The target is dethiobiotin synthetase from Cyanobacteriota, or possibly one domain of it: MNYETARKILIDQTIATDENPEALLLRMQQGKPPIPGQITSILLALKVMFEGLKEATNIDRELAYALYSLTLKAQQLFAIGRKNGVDWPPLFKEDLLRIASACESIFSGVWQT

The starting design is a 74-residue minibinder: SSKPEREFYQVNSQVLTDVLENGDTRAAIRVLRKAKKEFRKVSDPEERARDLAAIDENLGLLEEMLEEEEAAAN

Backbone model:
């Protein structure tokens, strides 16, 4: 997977529009769990982003906002869904923490597991 | 939802542990291929097609990752 494909995967997950009806954040807003394989796709794309950016001094604003959204907004939507009685899959909170750690790795330049 | 879909969190956890924590991309591919066999048995054709497509996409990404790791090792 190349850098531009990984970038598109990540940004598409944060778009709450009908352009990507299976976007992670849109599904979470609807109280729906991730689709099988969706979390793995995101984390592999984050790994590709890390490798492509570890020697860079700049990150584009659109990608930066997607990374921010995948950490903060996803955790907020998880908490809201739980409060509203959504039955999130087991270990989904752990998945969101892995995403946050991968995003931190992108900003720090050091892969943290 | 089907049993494979409800239980996929176990497969997801194993795949991510294997590839991201243990650096064992081959093990992750094996786990996901085994899970794929269970999704082929899902009776709802719309659920089956969606889930198999997503699993196949993940397998493609992992297989490409493995090729890059093997190239870097040489």
């Amino acid at each position: 997977m190349n850098y531009e494909t990984a970038r598109k995967i990540l940004i598409d997950q944060t778009i709450a529009t009908d352009e990507n009806p299976e976007a992670l954040l849109l599904r979470m807003q609807q109280g729906k769990p991730p689709i099988p394989g969706q979390i793995t796709s995101i984390l592999l794309a984050l790994k590709v982003m890390f490798e492509g950016l570890k020697e860079a001094t700049n990150i584009d604003r659109e990608l930066a906002y997607a990374l921010y959204s995948l950490t903060l907004k996803a955790q907020q939507l998880f908490a809201i869904g739980r409060k509203n009685g959504v039955d999130w899959p087991p270990l989904f909170k752990e998945d969101l923490l892995r995403i946050a750690s991968a995003c931190e790795s992108i900003f720090s330049g050091v892969w943290q597991t | 939802s089907s049993k494979p879909e409800r239980e996929f969190y176990q497969v997801n956890s194993q795949v991510l542990t294997d590839v991201l924590e243990n650096g064992d991309t081959r093990a992750a591919i094996r786990v996901l291929r085994k899970a794929k066999k269970e999704f082929r048995k899902v009776s709802d054709p719309e659920e089956r097609a969606r889930d198999l497509a997503a699993i196949d996409e993940n397998l493609g990404l992992l297989e490409e990752m493995l090729e890059e790791e093997e190239a870097a090792a040489n």

The site centres on the target's helical residues T40, S41, L43 and L44, flanked by its loop residues P36, G37, P90 and L91 and its charged D95 and R98. The binder meets this surface with helices 1 and 3. Below, residues belong to the binder unless marked as the target's. All structures and binding effects are computed, not measured, and could be mistaken.

## Candidate 1

Is the binder predicted to be worse after L20→R than the starting design is?

Result: Yes, far worse. On helix 1, L20 rests against target L43, whereas arginine only grazes that area. T17 and E21 also lose their bonds to target R98. A long, charged side chain seems ill suited to this hydrophobic spot.

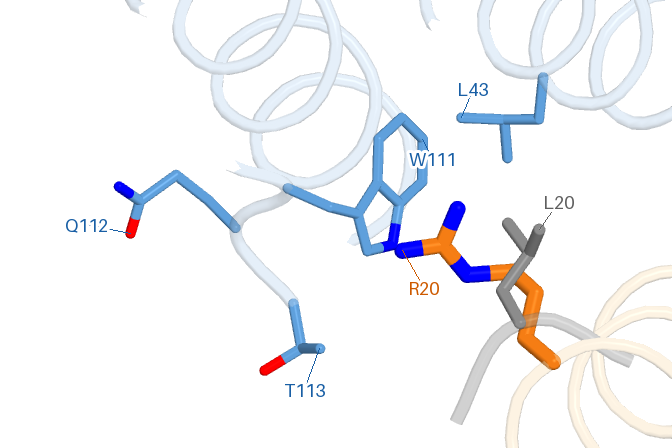
L20→R, with the old side chain gray, the new one orange, and target L43, W111, Q112 and T113 blue. Here and below, any dashes link polar atoms that lie close in one sampled model; some don't hold up in repeat predictions, and the text doesn't count them.

## Candidate 2

Is L16→F likely to strengthen binding?

Result: No, it probably weakens it greatly. L16, on helix 1, nestles among target T40, L43 and R98. Phenylalanine loses target T40, and the bonds from T17 and E21 to target R98 disappear. The ring may be too bulky here.

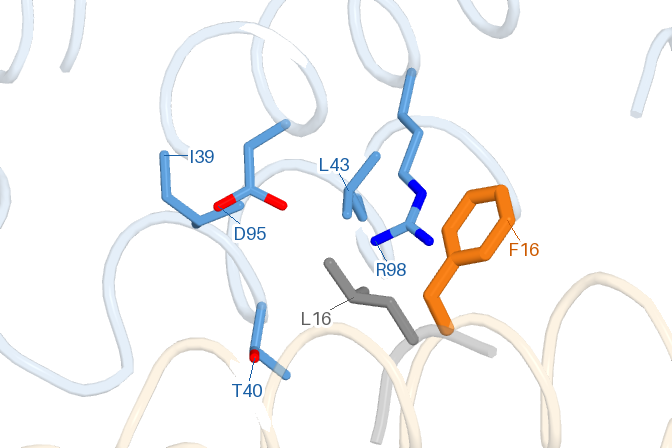
L16→F beside target T40, L43 and R98.

## Candidate 3

Weaker or stronger: the binder with F8→A?

Result: Much weaker, by prediction. F8 on helix 1 covers target P36 and G37, while alanine reaches only the proline, and neighbouring Y9 changes partners. The ring plausibly helps seat the helix on this loop.

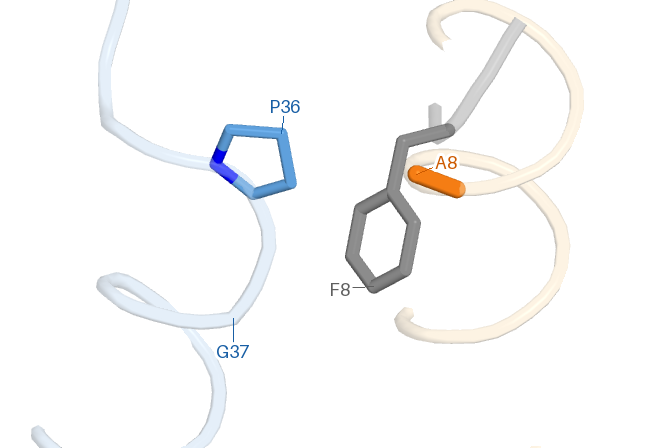
F8→A beside target P36 and G37.

## Candidate 4

How would you describe the impact of L20→T on binding?

Result: Strongly negative, most likely. Threonine gives up leucine's contact with target L43 and finds no lasting replacement, while T17 loses its hydrogen bond to target R98. Together with arginine, this suggests that position 20 needs both reach and hydrophobicity.

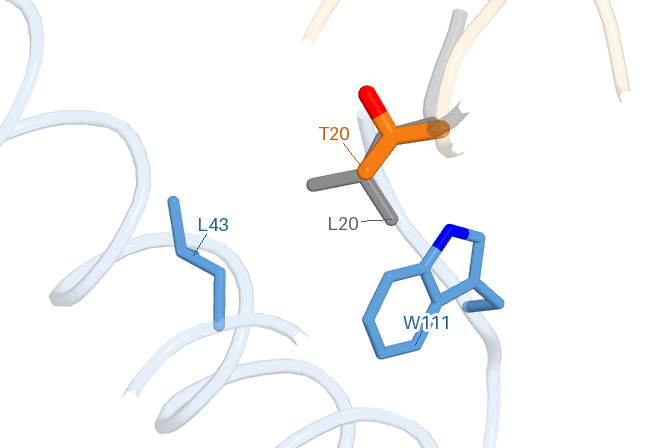
L20→T near target L43 and W111.

## Candidate 5

Is the binder expected to be worse after E5→V + L62→Y than the current lead is?

Result: Yes, by a wide margin. On helix 1, valine loses the contact E5 makes with target P36. On helix 3, tyrosine keeps leucine's contact with target L44 and adds target T40. Elsewhere, polar links to target D95 and R98 break. Neither mutation can be blamed alone.

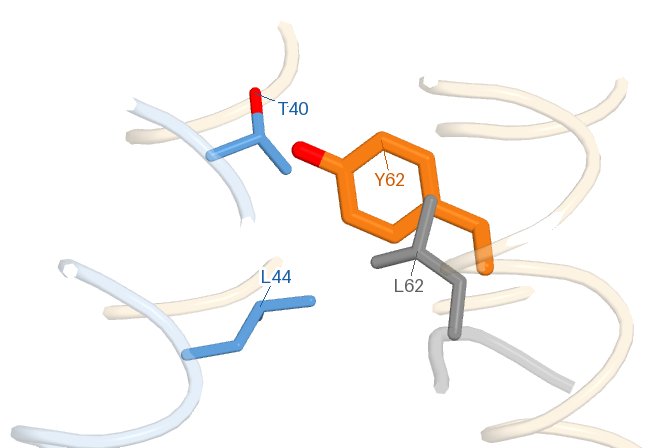
L62→Y beside target T40 and L44.

## Candidate 6

Is N58→S likely to strengthen binding?

Result: Yes, likely, and this becomes the current lead. On helix 3, serine preserves asparagine's hydrogen bonds to target S41 and the target G37 backbone, and still touches target T40. Nearby, I55 gains target P36 and L61 trades target L44 for target S41, though N12 and T17 lose hydrogen bonds. The shorter side chain may let the helix settle better in this particular sequence.

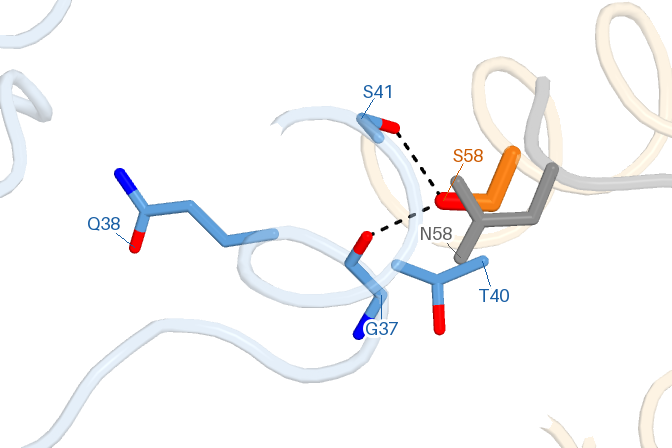
N58→S beside target G37, T40 and S41.

## Candidate 7

Weaker or stronger: the binder with F8→W?

Result: Far weaker, as modelled. Tryptophan touches target P36 and G37 just as phenylalanine does, but S58 no longer sits snugly against target G37. Other contacts are gained, so the contacts leave the drop largely unexplained. With alanine also disfavored, position 8 may need a close size match.

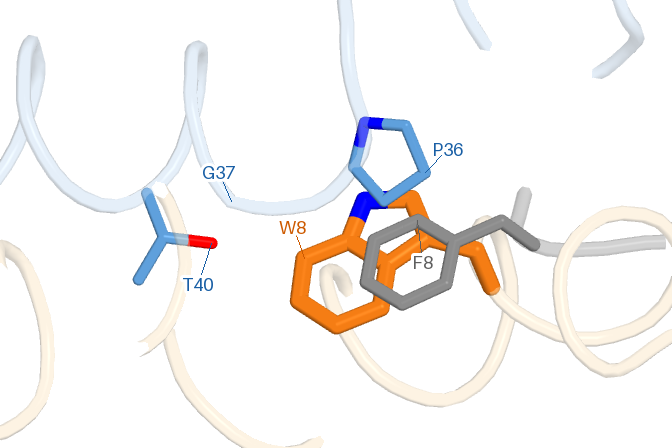
F8→W beside target P36, G37 and T40.

## Candidate 8

How would you describe the impact of D18→A on binding?

Result: Positive, most likely, so it joins N58→S in the current lead. Neither side chain has a lasting contact with the target, and the interface offers no explanation. Alanine favors helices more than aspartate does and may steady helix 1.

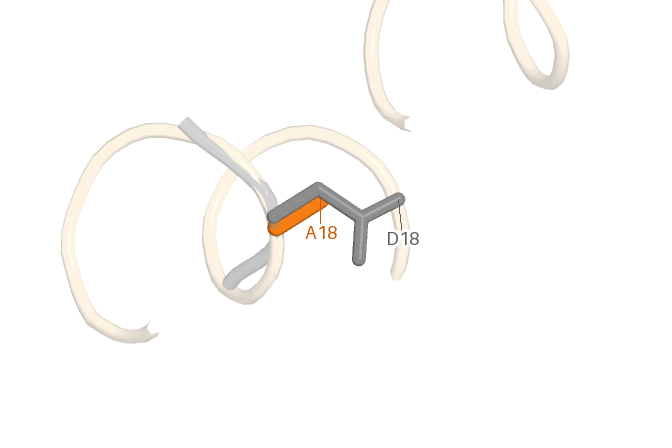
D18→A, with no target residue close enough to draw.

## Candidate 9

Does Y9→I + D51→K make a worse predicted binder than the current lead?

Result: Yes, much worse. Y9 on helix 1 lies against target P90, and D51 on helix 3 against target P36. Neither replacement holds a contact, and the links from N12 to target D95 and E21 to target R98 vanish. Losing a ring against proline could matter, but the two mutations' effects cannot be separated.

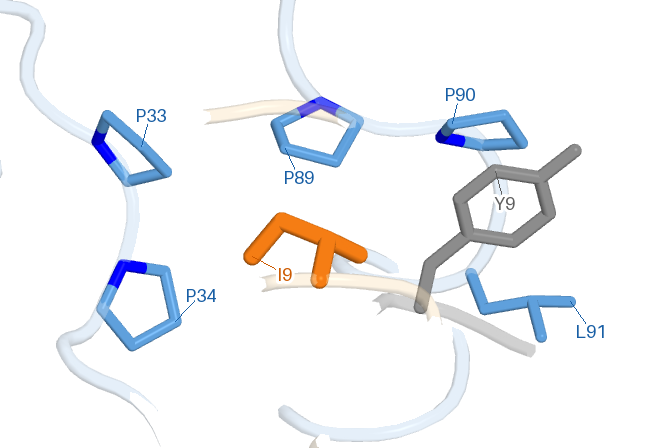
Y9→I near target P34, P89, P90 and L91.

## Candidate 10

Is S58→N likely to strengthen binding?

Result: No, it probably weakens it sharply. The hydrogen bonds to target G37 and S41 survive, but close packing against that glycine is lost, and A54 and I55 leave target I35 and P36. Gains around target L44 and K47 apparently do not compensate.

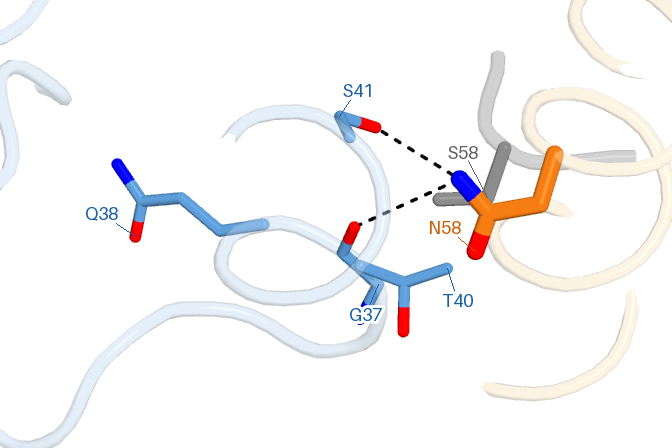
S58→N beside target G37, T40 and S41.

## Candidate 11

Weaker or stronger: the binder with E57→H?

Result: Predicted to be much weaker. E57 on helix 3 only brushes target I9 and S41. Histidine settles against target I9, but S58 loses its close fit to target G37. The new contact may come at the expense of a more useful one.

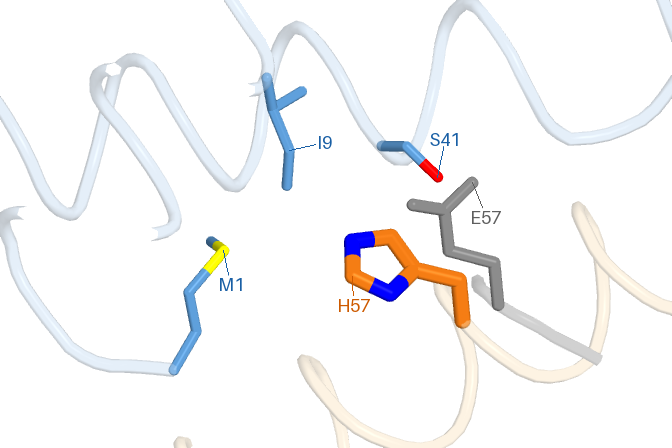
E57→H beside target M1, I9 and S41.

## Candidate 12

How would you describe the impact of N12→M on binding?

Result: Very negative, most likely. On helix 1, methionine exchanges a hydrogen bond to target D95 for packing against target T40. V19 and L20 gain target L44 and W111 respectively, but F8, E21 and F39 lose contacts with target G37, R98 and P36. In this sequence, the trade appears costly.

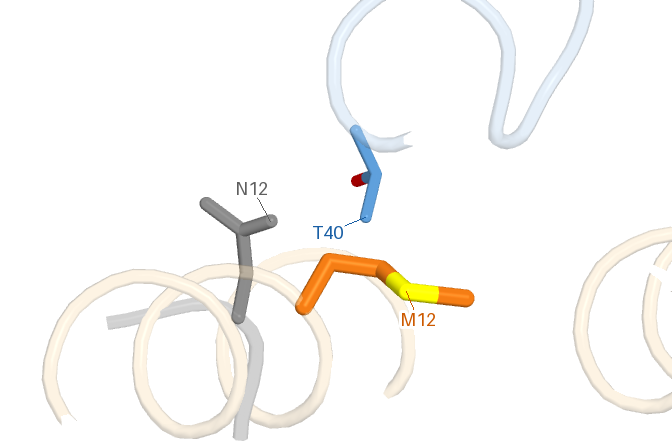
N12→M beside target T40, with the old binder laid onto the new pose.

## Candidate 13

Is the binder predicted to be worse after N12→M + S58→N than the current lead is?

Result: No, it is predicted to bind better, and both mutations are carried forward. M12 again swaps target D95 for target T40. N58 keeps serine's hydrogen bonds and adds one to the backbone of target S41. The binder shifts, with V19 reaching target L44 and L20 reaching target W111, although the E21 salt bridge to target R98 is lost.

Each mutation alone is strongly unfavorable in the same lead, so the gain belongs to the pair. Both residues touch target T40, from different helices, and may together support a placement that neither sustains alone.

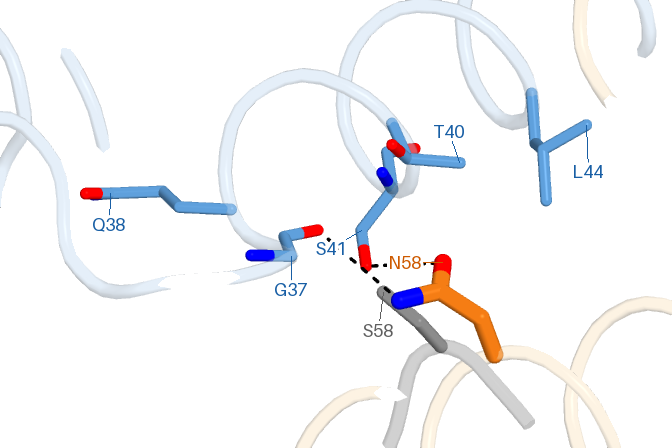
S58→N beside target G37, T40, S41 and L44.

## Candidate 14

Is L62→D likely to strengthen binding?

Result: No, it probably weakens it severely. L62 leans on target L44. With aspartate the binder cannot be placed reliably, so its contacts are unknown. Burying a charge against leucine is a plausible cost.

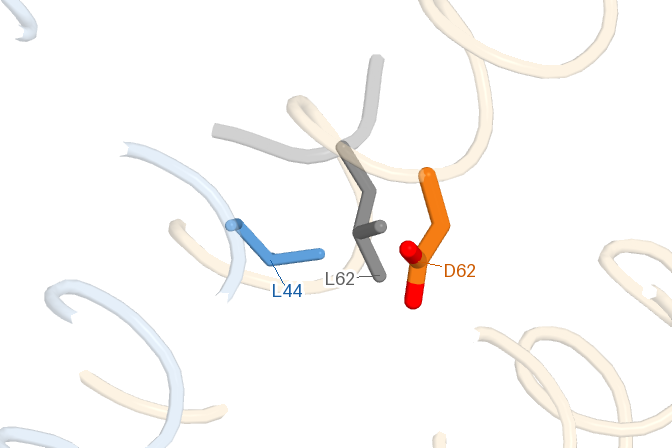
L62→D near target L44.

## Candidate 15

Weaker or stronger: the binder with S13→Y + L62→M?

Result: Far weaker, in the prediction. In the current lead, S13 on helix 1 hydrogen-bonds to target R98 and L62 meets target L44. This candidate's position on the target is uncertain. Crowding by tyrosine, a poorer fit by methionine, or both could be responsible.

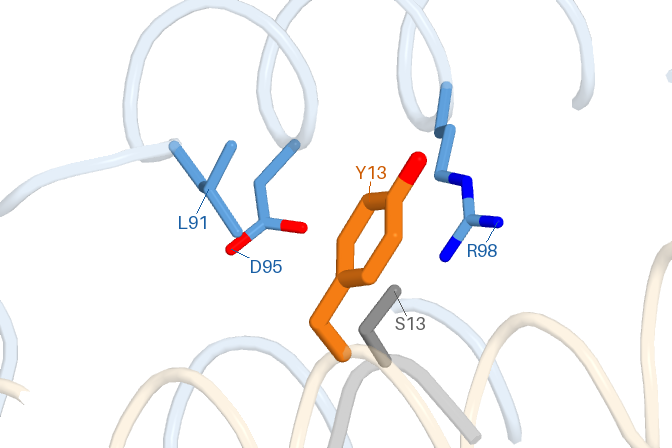
S13→Y near target L91, D95 and R98.

## Candidate 16

How would you describe the impact of V15→Q on binding?

Result: Heavily negative, most likely. V15 on helix 1 only skims target T40, and glutamine leaves no dependable binding arrangement. So faint a contact hardly explains the loss; valine may instead support the binder's own fold.

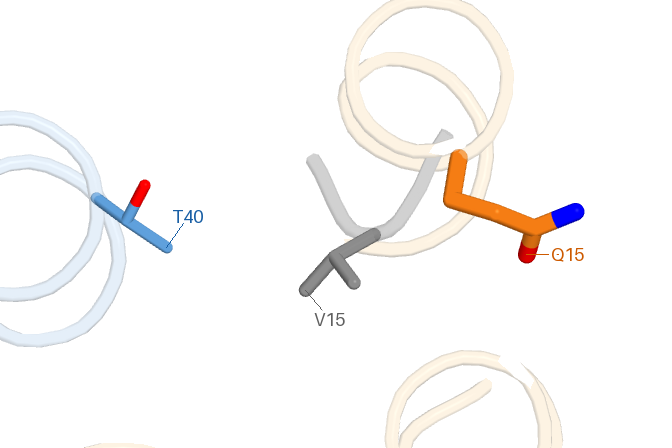
V15→Q near target T40, with the variant laid onto the earlier design's pose.

## What the target wants

The best design is candidate 13: SSKPEREFYQVMSQVLTAVLENGDTRAAIRVLRKAKKEFRKVSDPEERARDLAAIDENLGLLEEMLEEEEAAAN

It differs from the start by N12→M + D18→A, with position 58 back to asparagine, and its predicted binding is far better.

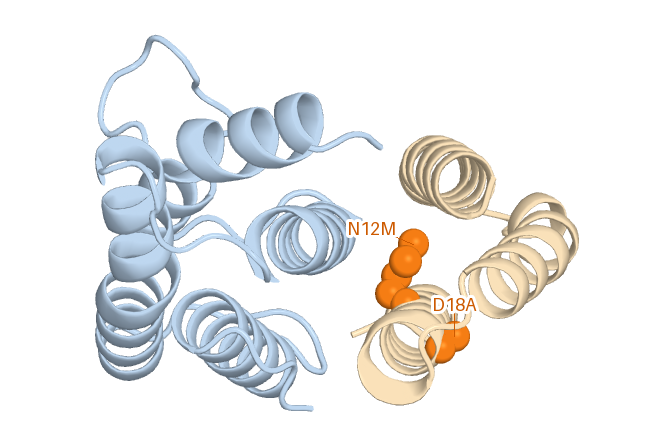
The final complex, with the target pale blue, the binder pale orange, and the side chains from N12→M + D18→A as orange spheres.

The predictions favor a hydrophobic core of M12, L16, V19, L20 and L62 over target T40, L43, L44 and W111. Beside it, they favor rings against prolines: phenylalanine at 8 on target P36 and, less certainly, tyrosine at 9 on target P89 and P90. Position 58 suits a compact hydrogen-bonding side chain facing target G37 and S41, chosen together with position 12: serine with N12, or, better, asparagine with M12. S13 supplies a hydrogen bond to target R98, and alanine is preferred to aspartate at 18.

They disfavor polar or charged replacements at 15, 20 and 62, a ring at 16, histidine at 57, and either shrinking or enlarging F8. Extra contacts alone do not improve predicted binding; this target appears to reward side chains that let both helices fit at once.